# Editing a helical minibinder against CheW

The target was CheW from Clostridia, an adaptor protein in bacterial chemotaxis. The site was a largely hydrophobic patch of strands, bordered by loops carrying polar and charged side chains.

Target sequence, possibly a single domain: MKEIQVVAFNLAKEEYAIDILAVQEIIRPTAITRVPKAPSYIEGVINLRGNVVPVVNLRHRFGLKEEEQTETSRVIILIINDMKIGITVDNVTEVIRIKEEDIEVPDLSDSLDQRFVQGVGKYNGRLLLLLDLEEILELTT

Starting binder, 65 residues: NPLIEMIKERKEKYSDEEELRKAFKELIKEVGEKDKDLARQMKSVRYLFGSAKIAMETFLEEAEQ

The predicted pose of the binder on its target:
Amino acid sequence: MKEIQVVAFNLAKEEYAIDILAVQEIIRPTAITRVPKAPSYIEGVINLRGNVVPVVNLRHRFGLKEEEQTETSRVIILIINDMKIGITVDNVTEVIRIKEEDIEVPDLSDSLDQRFVQGVGKYNGRLLLLLDLEEILELTT
Amino acid sequence: NPLIEMIKERKEKYSDEEELRKAFKELIKEVGEKDKDLARQMKSVRYLFGSAKIAMETFLEEAEQ
């Protein structure tokens, strides 16, 4: 029986999940230094204890309406492909274990690019979109 | 920080995007030999920003704060 551990979070009215192995930490939003000439889905950079970390706006990347941050907003700090990257989310729900048998192939016909989703997990009556971070972030090496 | 100063000095040698792209890539390798976490930060901005000039300027400005 194989399980994966994921960090679950919300963007708009959908719940998503990412492999916990990619997550370094989860922080409350901090001041973001805007970089106007960067790609539009880059919110900017933050200084996290002396570390320069670019922050990606997943709402923009997914073509969702932008909304103001709230008290529940979080920044998930990722380590992926030897890079440190932050993503902003509406809230983090929990860390969960999902059995591989409860993960189905995605069939998302409409709004979200299916390349961004590697599976749909079922957990306690919830559906979680398991994200493919490498596709979302367009990592080439 | 001597590595930050090295990066700044190398940046001053170049003026166009192609030269900076090559220089930044080499700097990531050189920095990585001494400070892997700093190189990781440089790599992140290099790949996400699409412009080596903007990435290097942003990195240096934020790293010096």

The binder's third helix lay across target Val52, Pro54, Met83 and Ile85, while its fourth reached target Thr33, Lys37 and Val45. All structures and outcomes here are a model's predictions, plausible but untested by experiment.

## p.Phe49Asp + p.Glu62Asp

Binder Phe49 sat among target Val35, Ala38, Ile42 and Val45, and Glu62 hydrogen-bonded to target Thr33 and Asn47. This mutant was predicted to be far less able to bind than the start and was dropped. No reliable pose emerged. Putting a carboxylate in a greasy pocket was probably costly, though neither edit was tested alone.

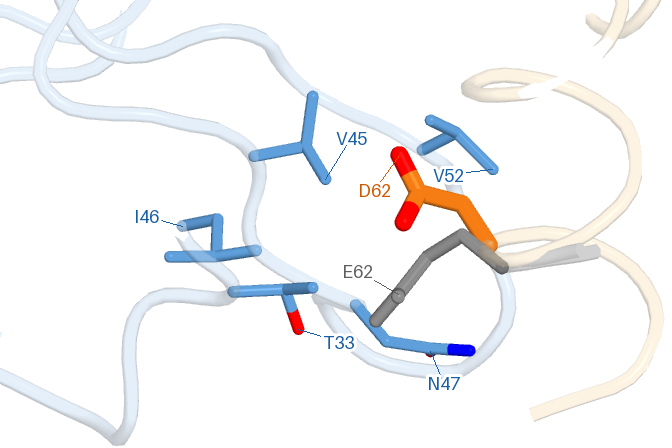
p.Glu62Asp laid onto the earlier pose, with the old side chain gray, the new one orange, and target residues including Thr33 and Asn47 blue. The close-ups each come from a single predicted structure, whose polar contacts are dashed; the discussion ignores those that don't recur across predictions.

## p.Ser44Tyr + p.Tyr47Gln

Binder Ser44 touched target Pro54 and hydrogen-bonded to the Lys84 backbone, while Tyr47 leaned on target Met83. The predicted takeaway: binding deteriorated, so the start stayed. The model could not place this mutant with confidence. Tyrosine may have been too bulky at 44, or the ring at 47 may have been missed.

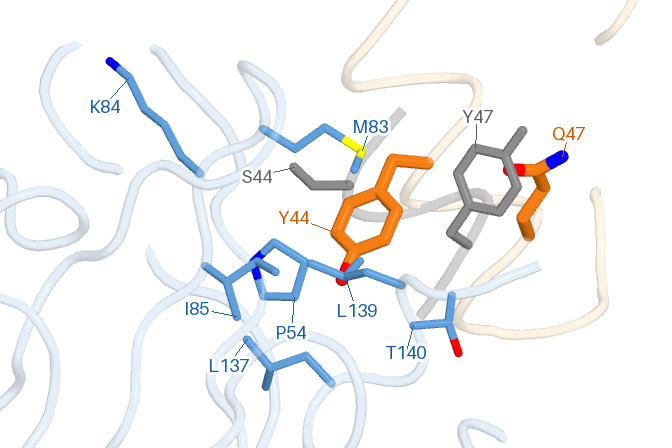
p.Ser44Tyr + p.Tyr47Gln near target Pro54, Met83 and Lys84.

## p.Leu3Ile

Binder Leu3, in the first helix, had no lasting contact with CheW. In expected binding, the mutant was on par with the start and was not kept. Ile3 also stayed off the target, which likely explains the tie despite some contact changes elsewhere.

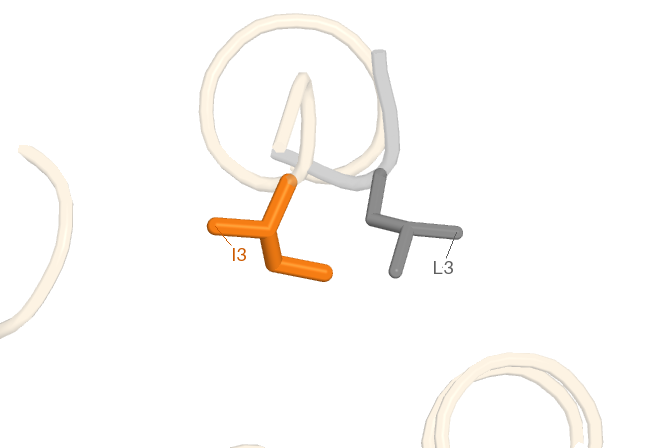
p.Leu3Ile, with no target residue near enough to draw.

## p.Lys43Leu + p.Ala63Phe

Binder Lys43 hydrogen-bonded to the target's Asn81 backbone and touched Met83, while Ala63 grazed target Val52. The pair was predicted to leave the binder about as able to bind, and was set aside. Leu43 kept only the Met83 contact and Phe63 settled against Val52, so added packing may have offset lost hydrogen bonding.

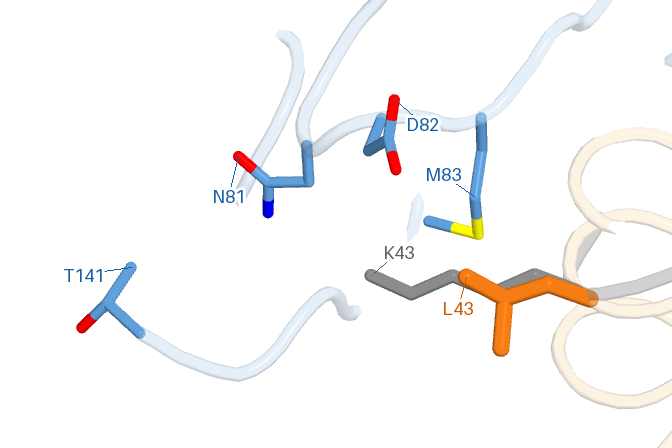
p.Lys43Leu beside target Asn81, Asp82 and Met83.

## p.Lys36Val + p.Gln41Leu

Binder Lys36 only brushed target Asp82, but Gln41 hydrogen-bonded to target Asn51 and the Val52 backbone. The computed takeaway: binding deteriorated sharply, and both edits were dropped. There was no dependable pose to inspect. Leucine cannot make glutamine's hydrogen bonds, which makes it the likelier, though unproven, culprit.

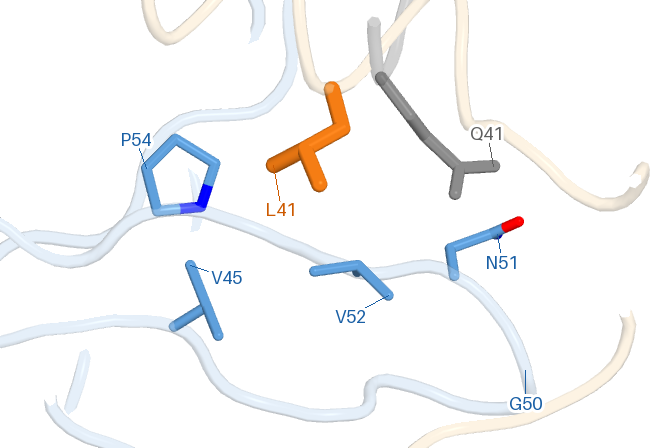
p.Gln41Leu near target Gly50, Asn51 and Val52.

## p.Lys43Arg + p.Glu62Val

Binder Lys43 met target Asn81 and Met83, while Glu62 lay against target Val45, Asn47 and Val52 and hydrogen-bonded to Thr33. In predicted binding, this mutant was superior to the start and became the best design so far.

Arg43 formed a salt bridge with target Asp82, and Val62 rested on target Val52. Binder Asp37 and Tyr47 also gained hydrogen bonds, to target Asn51 and the Glu138 backbone respectively. Either the new charge pair or the removal of an acid from a hydrophobic surface could have helped.

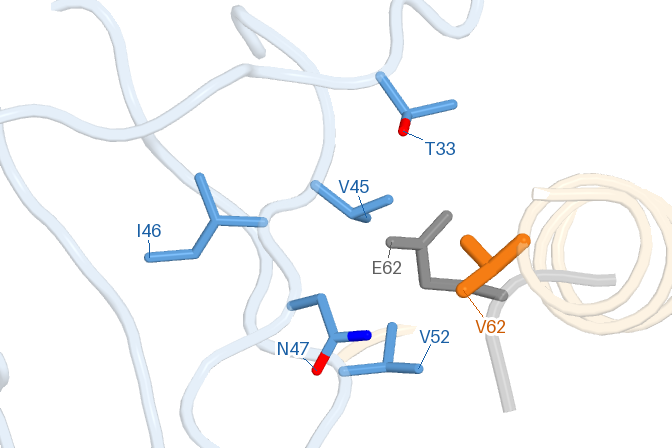
p.Glu62Val near target Thr33, Val45, Asn47 and Val52.

## p.Leu48Phe

Binder Leu48 nestled against target Pro54 and Ile85. The mutant was predicted to be about as able to bind as the best design so far, so leucine stayed. The ring also reached target Ile42 and Leu137, but contacts elsewhere, including binder Asp37's hydrogen bond, disappeared and perhaps cancelled the benefit.

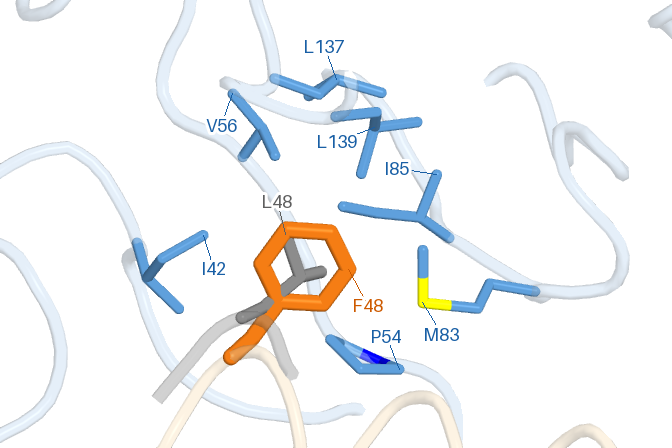
p.Leu48Phe among target Ile42, Pro54, Ile85 and Leu137.

## p.Phe49Arg

Binder Phe49 filled the pocket lined by target Val35, Ala38, Ile42, Val45 and Pro54. The modelled takeaway: binding deteriorated, and the edit was dropped. Arg49 turned toward target Pro39 and formed a salt bridge with target Glu138, and the pose shifted. That ion pair apparently could not pay for vacating a hydrophobic pocket.

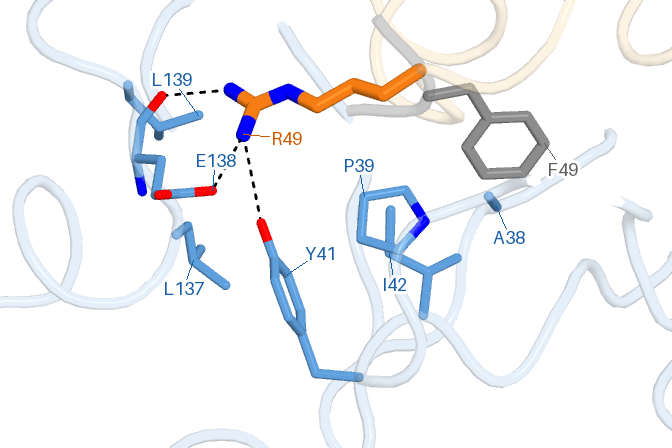
p.Phe49Arg near target Pro39, Ile42 and Glu138.

## p.Arg40Asn

Binder Arg40 stretched along target Asp82, Met83 and Lys84, forming a salt bridge with Asp82. In predicted binding, the mutant was far superior to the best design so far and replaced it.

Asn40 hydrogen-bonded to the target's Asp82 backbone. Binder Arg43 traded its own salt bridge for target Met83 and the Asn81 backbone, Leu48 reached target Val56, and Asp37 lost its bridge to target Lys84. A short amide gripping the backbone may have seated the helix better than flexible charge pairs did.

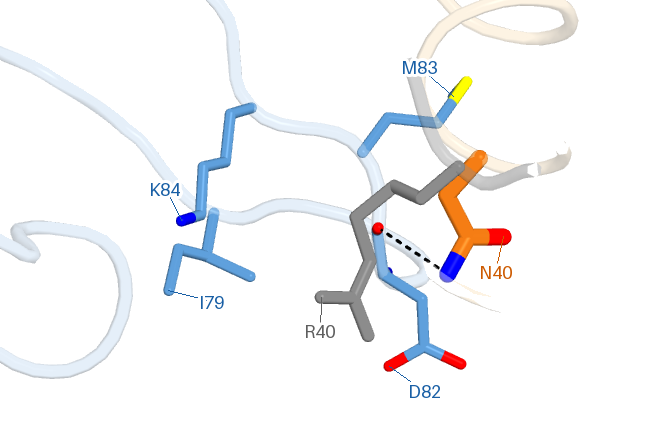
p.Arg40Asn beside target Asp82, Met83 and Lys84.

## p.Leu48Met + p.Glu57Trp

Binder Leu48 now touched target Pro54, Val56, Ile85 and Leu137, and Glu57 formed a salt bridge with target Lys37. This mutant was predicted to be much less able to bind and was discarded. Met48 exchanged target Val56 for Ile42, while Trp57 lay on target Val35 and Pro36. The missing bridge, methionine's flexibility or both may have hurt.

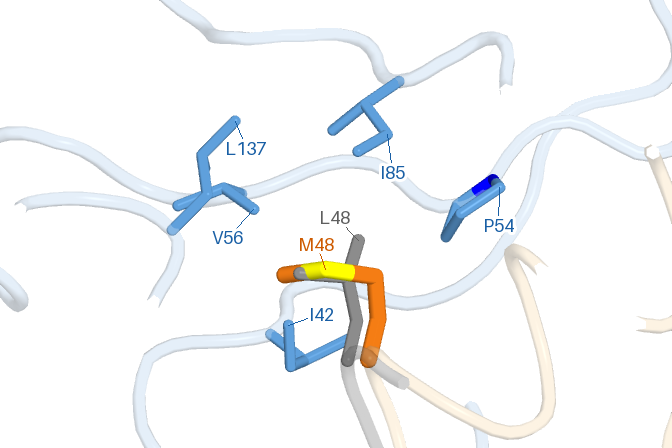
p.Leu48Met among target Ile42, Pro54, Val56 and Ile85.

## p.Gln41Tyr + p.Phe49Leu

Binder Gln41 hydrogen-bonded to target Asn51 and Val52, and Phe49 occupied its pocket. The predicted takeaway: binding held steady, and neither edit was adopted. Tyr41 preserved the Val52 backbone bond, while Leu49 reached only target Val45 and Pro54. New packing elsewhere, such as binder Leu48 against target Met83, may have compensated.

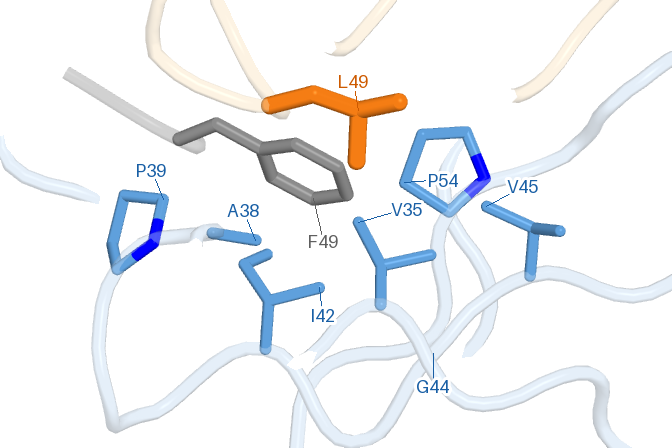
p.Phe49Leu near target Val35, Ile42, Val45 and Pro54.

## p.Phe49Tyr + p.Ile54Tyr

Binder Phe49 touched only nonpolar side chains, and Ile54 rested on target Lys37. In computed binding, the mutant was far inferior to the best design so far and was dropped. Tyr49 stayed in the pocket, swapping target Pro54 for Gly44, and Tyr54 added target Val35. Possible costs were a buried hydroxyl and the loss of binder Glu57's salt bridge.

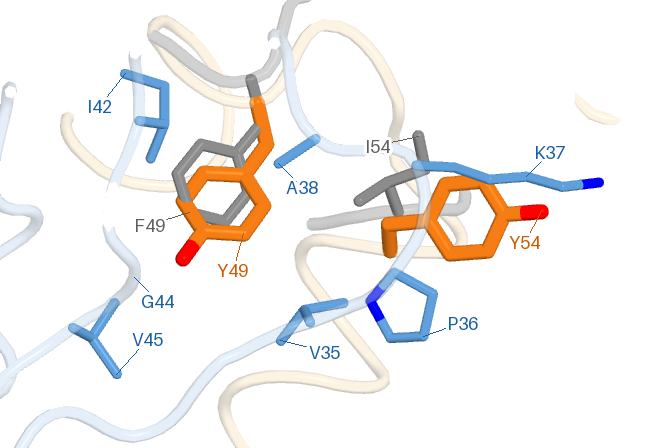
p.Phe49Tyr + p.Ile54Tyr near target Val35, Lys37 and Gly44.

## p.Leu48Arg + p.Phe49Ile

Binder Leu48 and Phe49 together covered the hydrophobic center around target Pro54. These edits were predicted to leave the binder far less able to bind, and were rejected. Arg48 hydrogen-bonded to the backbone of target Leu137 and Glu138, but Ile49 touched only target Val35 and Ala38, and binder Glu57 lost its bridge. Partly buried charge beside an underfilled pocket is a plausible explanation.

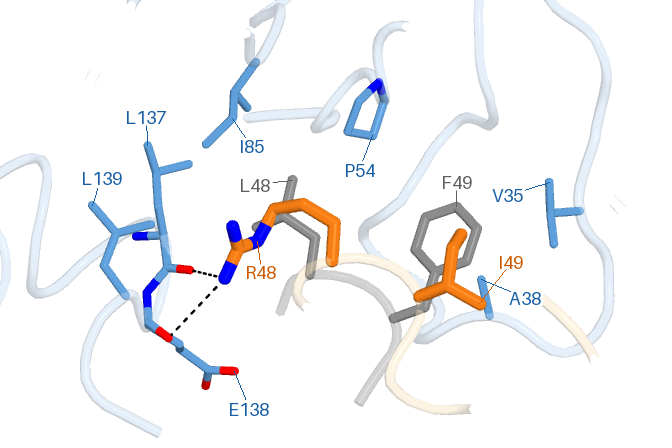
p.Leu48Arg + p.Phe49Ile near target Val35, Pro54, Leu137 and Glu138.

## p.Gln65Leu

The binder's terminal Gln65 hydrogen-bonded to target Thr33. The modelled takeaway: binding deteriorated, so glutamine stayed. Leu65 still touched Thr33 but could not bond to its hydroxyl. With no other contact changing, that polar interaction was probably what mattered.

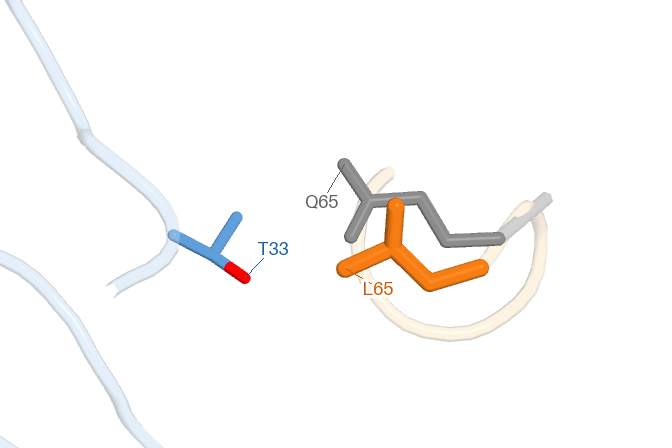
p.Gln65Leu beside target Thr33.

## p.Leu48Gln + p.Glu61Gln

Binder Leu48 contacted target Pro54, Val56, Ile85 and Leu137, while Glu61 hardly reached target Thr33. In expected binding, this mutant was on par with the best design so far and was not kept. Gln48 retained most of that packing and hydrogen-bonded to the Leu137 backbone, while Gln61 bonded to the target's Arg34 backbone. These bonds may have offset the added polarity at 48.

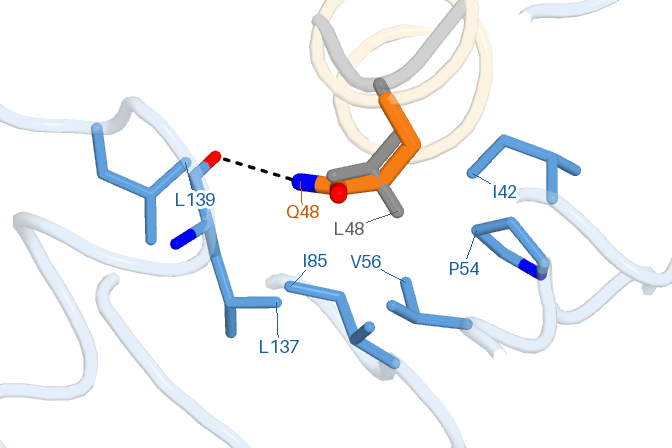
p.Leu48Gln among target Pro54, Ile85 and Leu137.

## p.Arg43His + p.Leu48Val

Binder Arg43 held the target's Asn81 backbone, and Leu48 extended to target Val56 and Leu137. The mutant was predicted to be much less able to bind and was discarded. His43 touched only target Met83, and Val48 only target Pro54 and Ile85. Binder Asn40 and Glu57 also lost their partners, suggesting that one or both shorter side chains unsettled the wider interface.

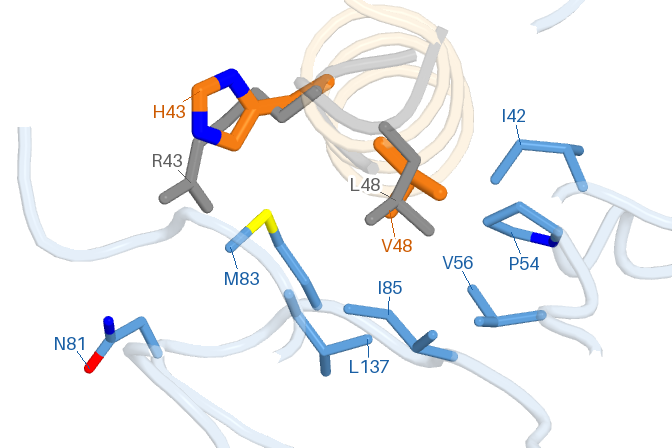
p.Arg43His + p.Leu48Val near target Pro54, Asn81, Met83 and Ile85.

## p.Arg46Phe + p.Glu61Lys

Binder Arg46 had no persistent target contact, and Glu61 just skimmed target Thr33. The predicted takeaway: binding improved, and both edits were carried forward. Lys61 lay along Thr33 and hydrogen-bonded to the target's Arg34 backbone, while Phe46 found no regular partner. Lysine's reach and donor amine offer the more visible explanation, but an indirect effect of Phe46 remains possible.

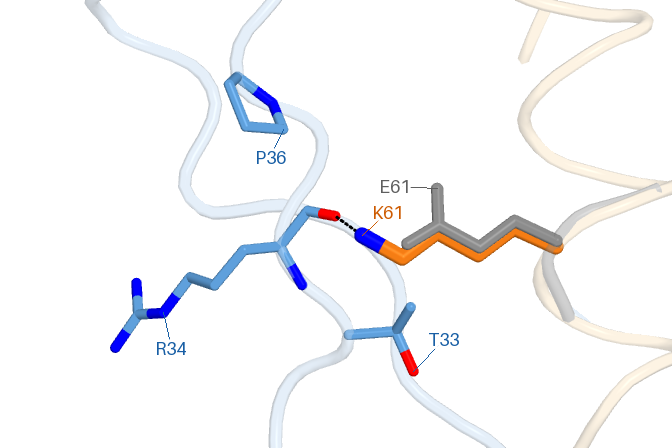
p.Glu61Lys near target Thr33, Arg34 and Pro36.

## p.Ser44Ala + p.Lys53Glu

Binder Ser44 sat against target Pro54 and Met83, while Lys53 made no lasting contact. In computed binding, the mutant was on par with the best design so far and was not adopted. Ala44 kept both contacts and Glu53 gained none, suggesting that small size mattered more at 44 than the hydroxyl.

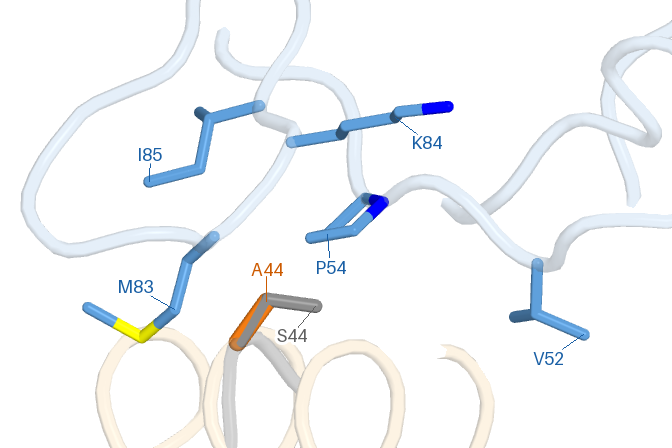
p.Ser44Ala near target Pro54, Met83 and Lys84.

## p.Leu48Ile + p.Ile54Phe

Binder Leu48 touched target Ile42, Pro54, Val56, Ile85 and Leu137, and Ile54 met target Lys37 and Ala38. This mutant was predicted to be about as able to bind, and was set aside. Ile48 lost target Ile42, Phe54 added target Pro39, and binder Asn40 lost its hydrogen bond, so gains and losses seemingly balanced.

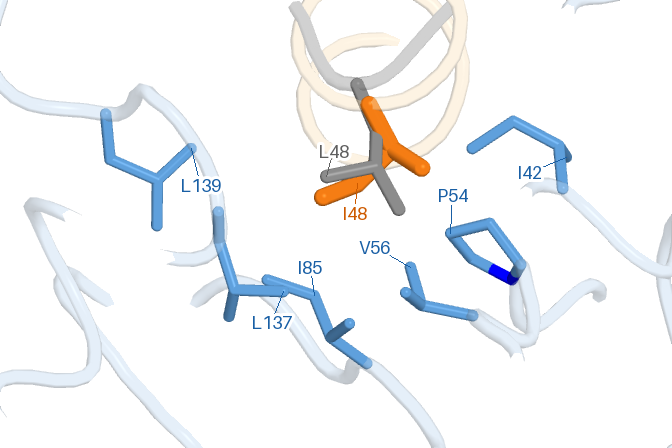
p.Leu48Ile among target Pro54, Val56, Ile85 and Leu137.

## The resulting design and what CheW wants

The overall best carried p.Arg40Asn + p.Lys43Arg + p.Arg46Phe + p.Glu61Lys + p.Glu62Val. It was predicted to bind far better than the start, with a confidently modelled interface.

Final sequence: NPLIEMIKERKEKYSDEEELRKAFKELIKEVGEKDKDLANQMRSVFYLFGSAKIAMETFLKVAEQ

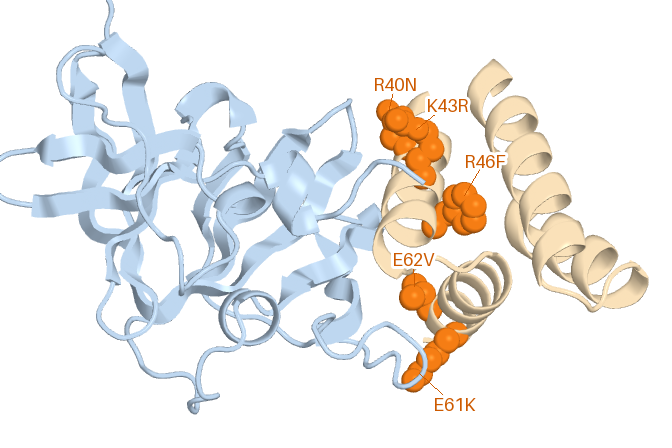
The final complex, with the target pale blue, the binder pale orange, and side chains that differ from the start as orange spheres.

The predictions favor a hydrophobic center at binder positions 48 and 49. Phenylalanine suited 49, leucine was tolerated in a pair, and arginine was unfavorable. At 48, phenylalanine matched leucine, as did isoleucine and glutamine with partner edits. Pairs containing methionine, arginine or valine there fared much worse. Nearby, position 44 seems best kept small.

Around that center, the predictions favor hydrogen bonds to the target's backbone: binder Asn40 to Asp82, Gln41 to Val52, Arg43 to Asn81 and Lys61 to Arg34. Asn40 has the clearest support, since it brought a large predicted gain alone. Position 65 appears to need a polar partner for target Thr33.

They argue against putting charge in the central pocket, trading the hydrogen bonds at 41 or 65 for grease, and assuming that target Asp82 needs a salt bridge. Disturbing the bridge from binder Glu57 to target Lys37 also looks risky, since its loss accompanied several large predicted setbacks, though it was never tested alone and was not among the final design's steady contacts.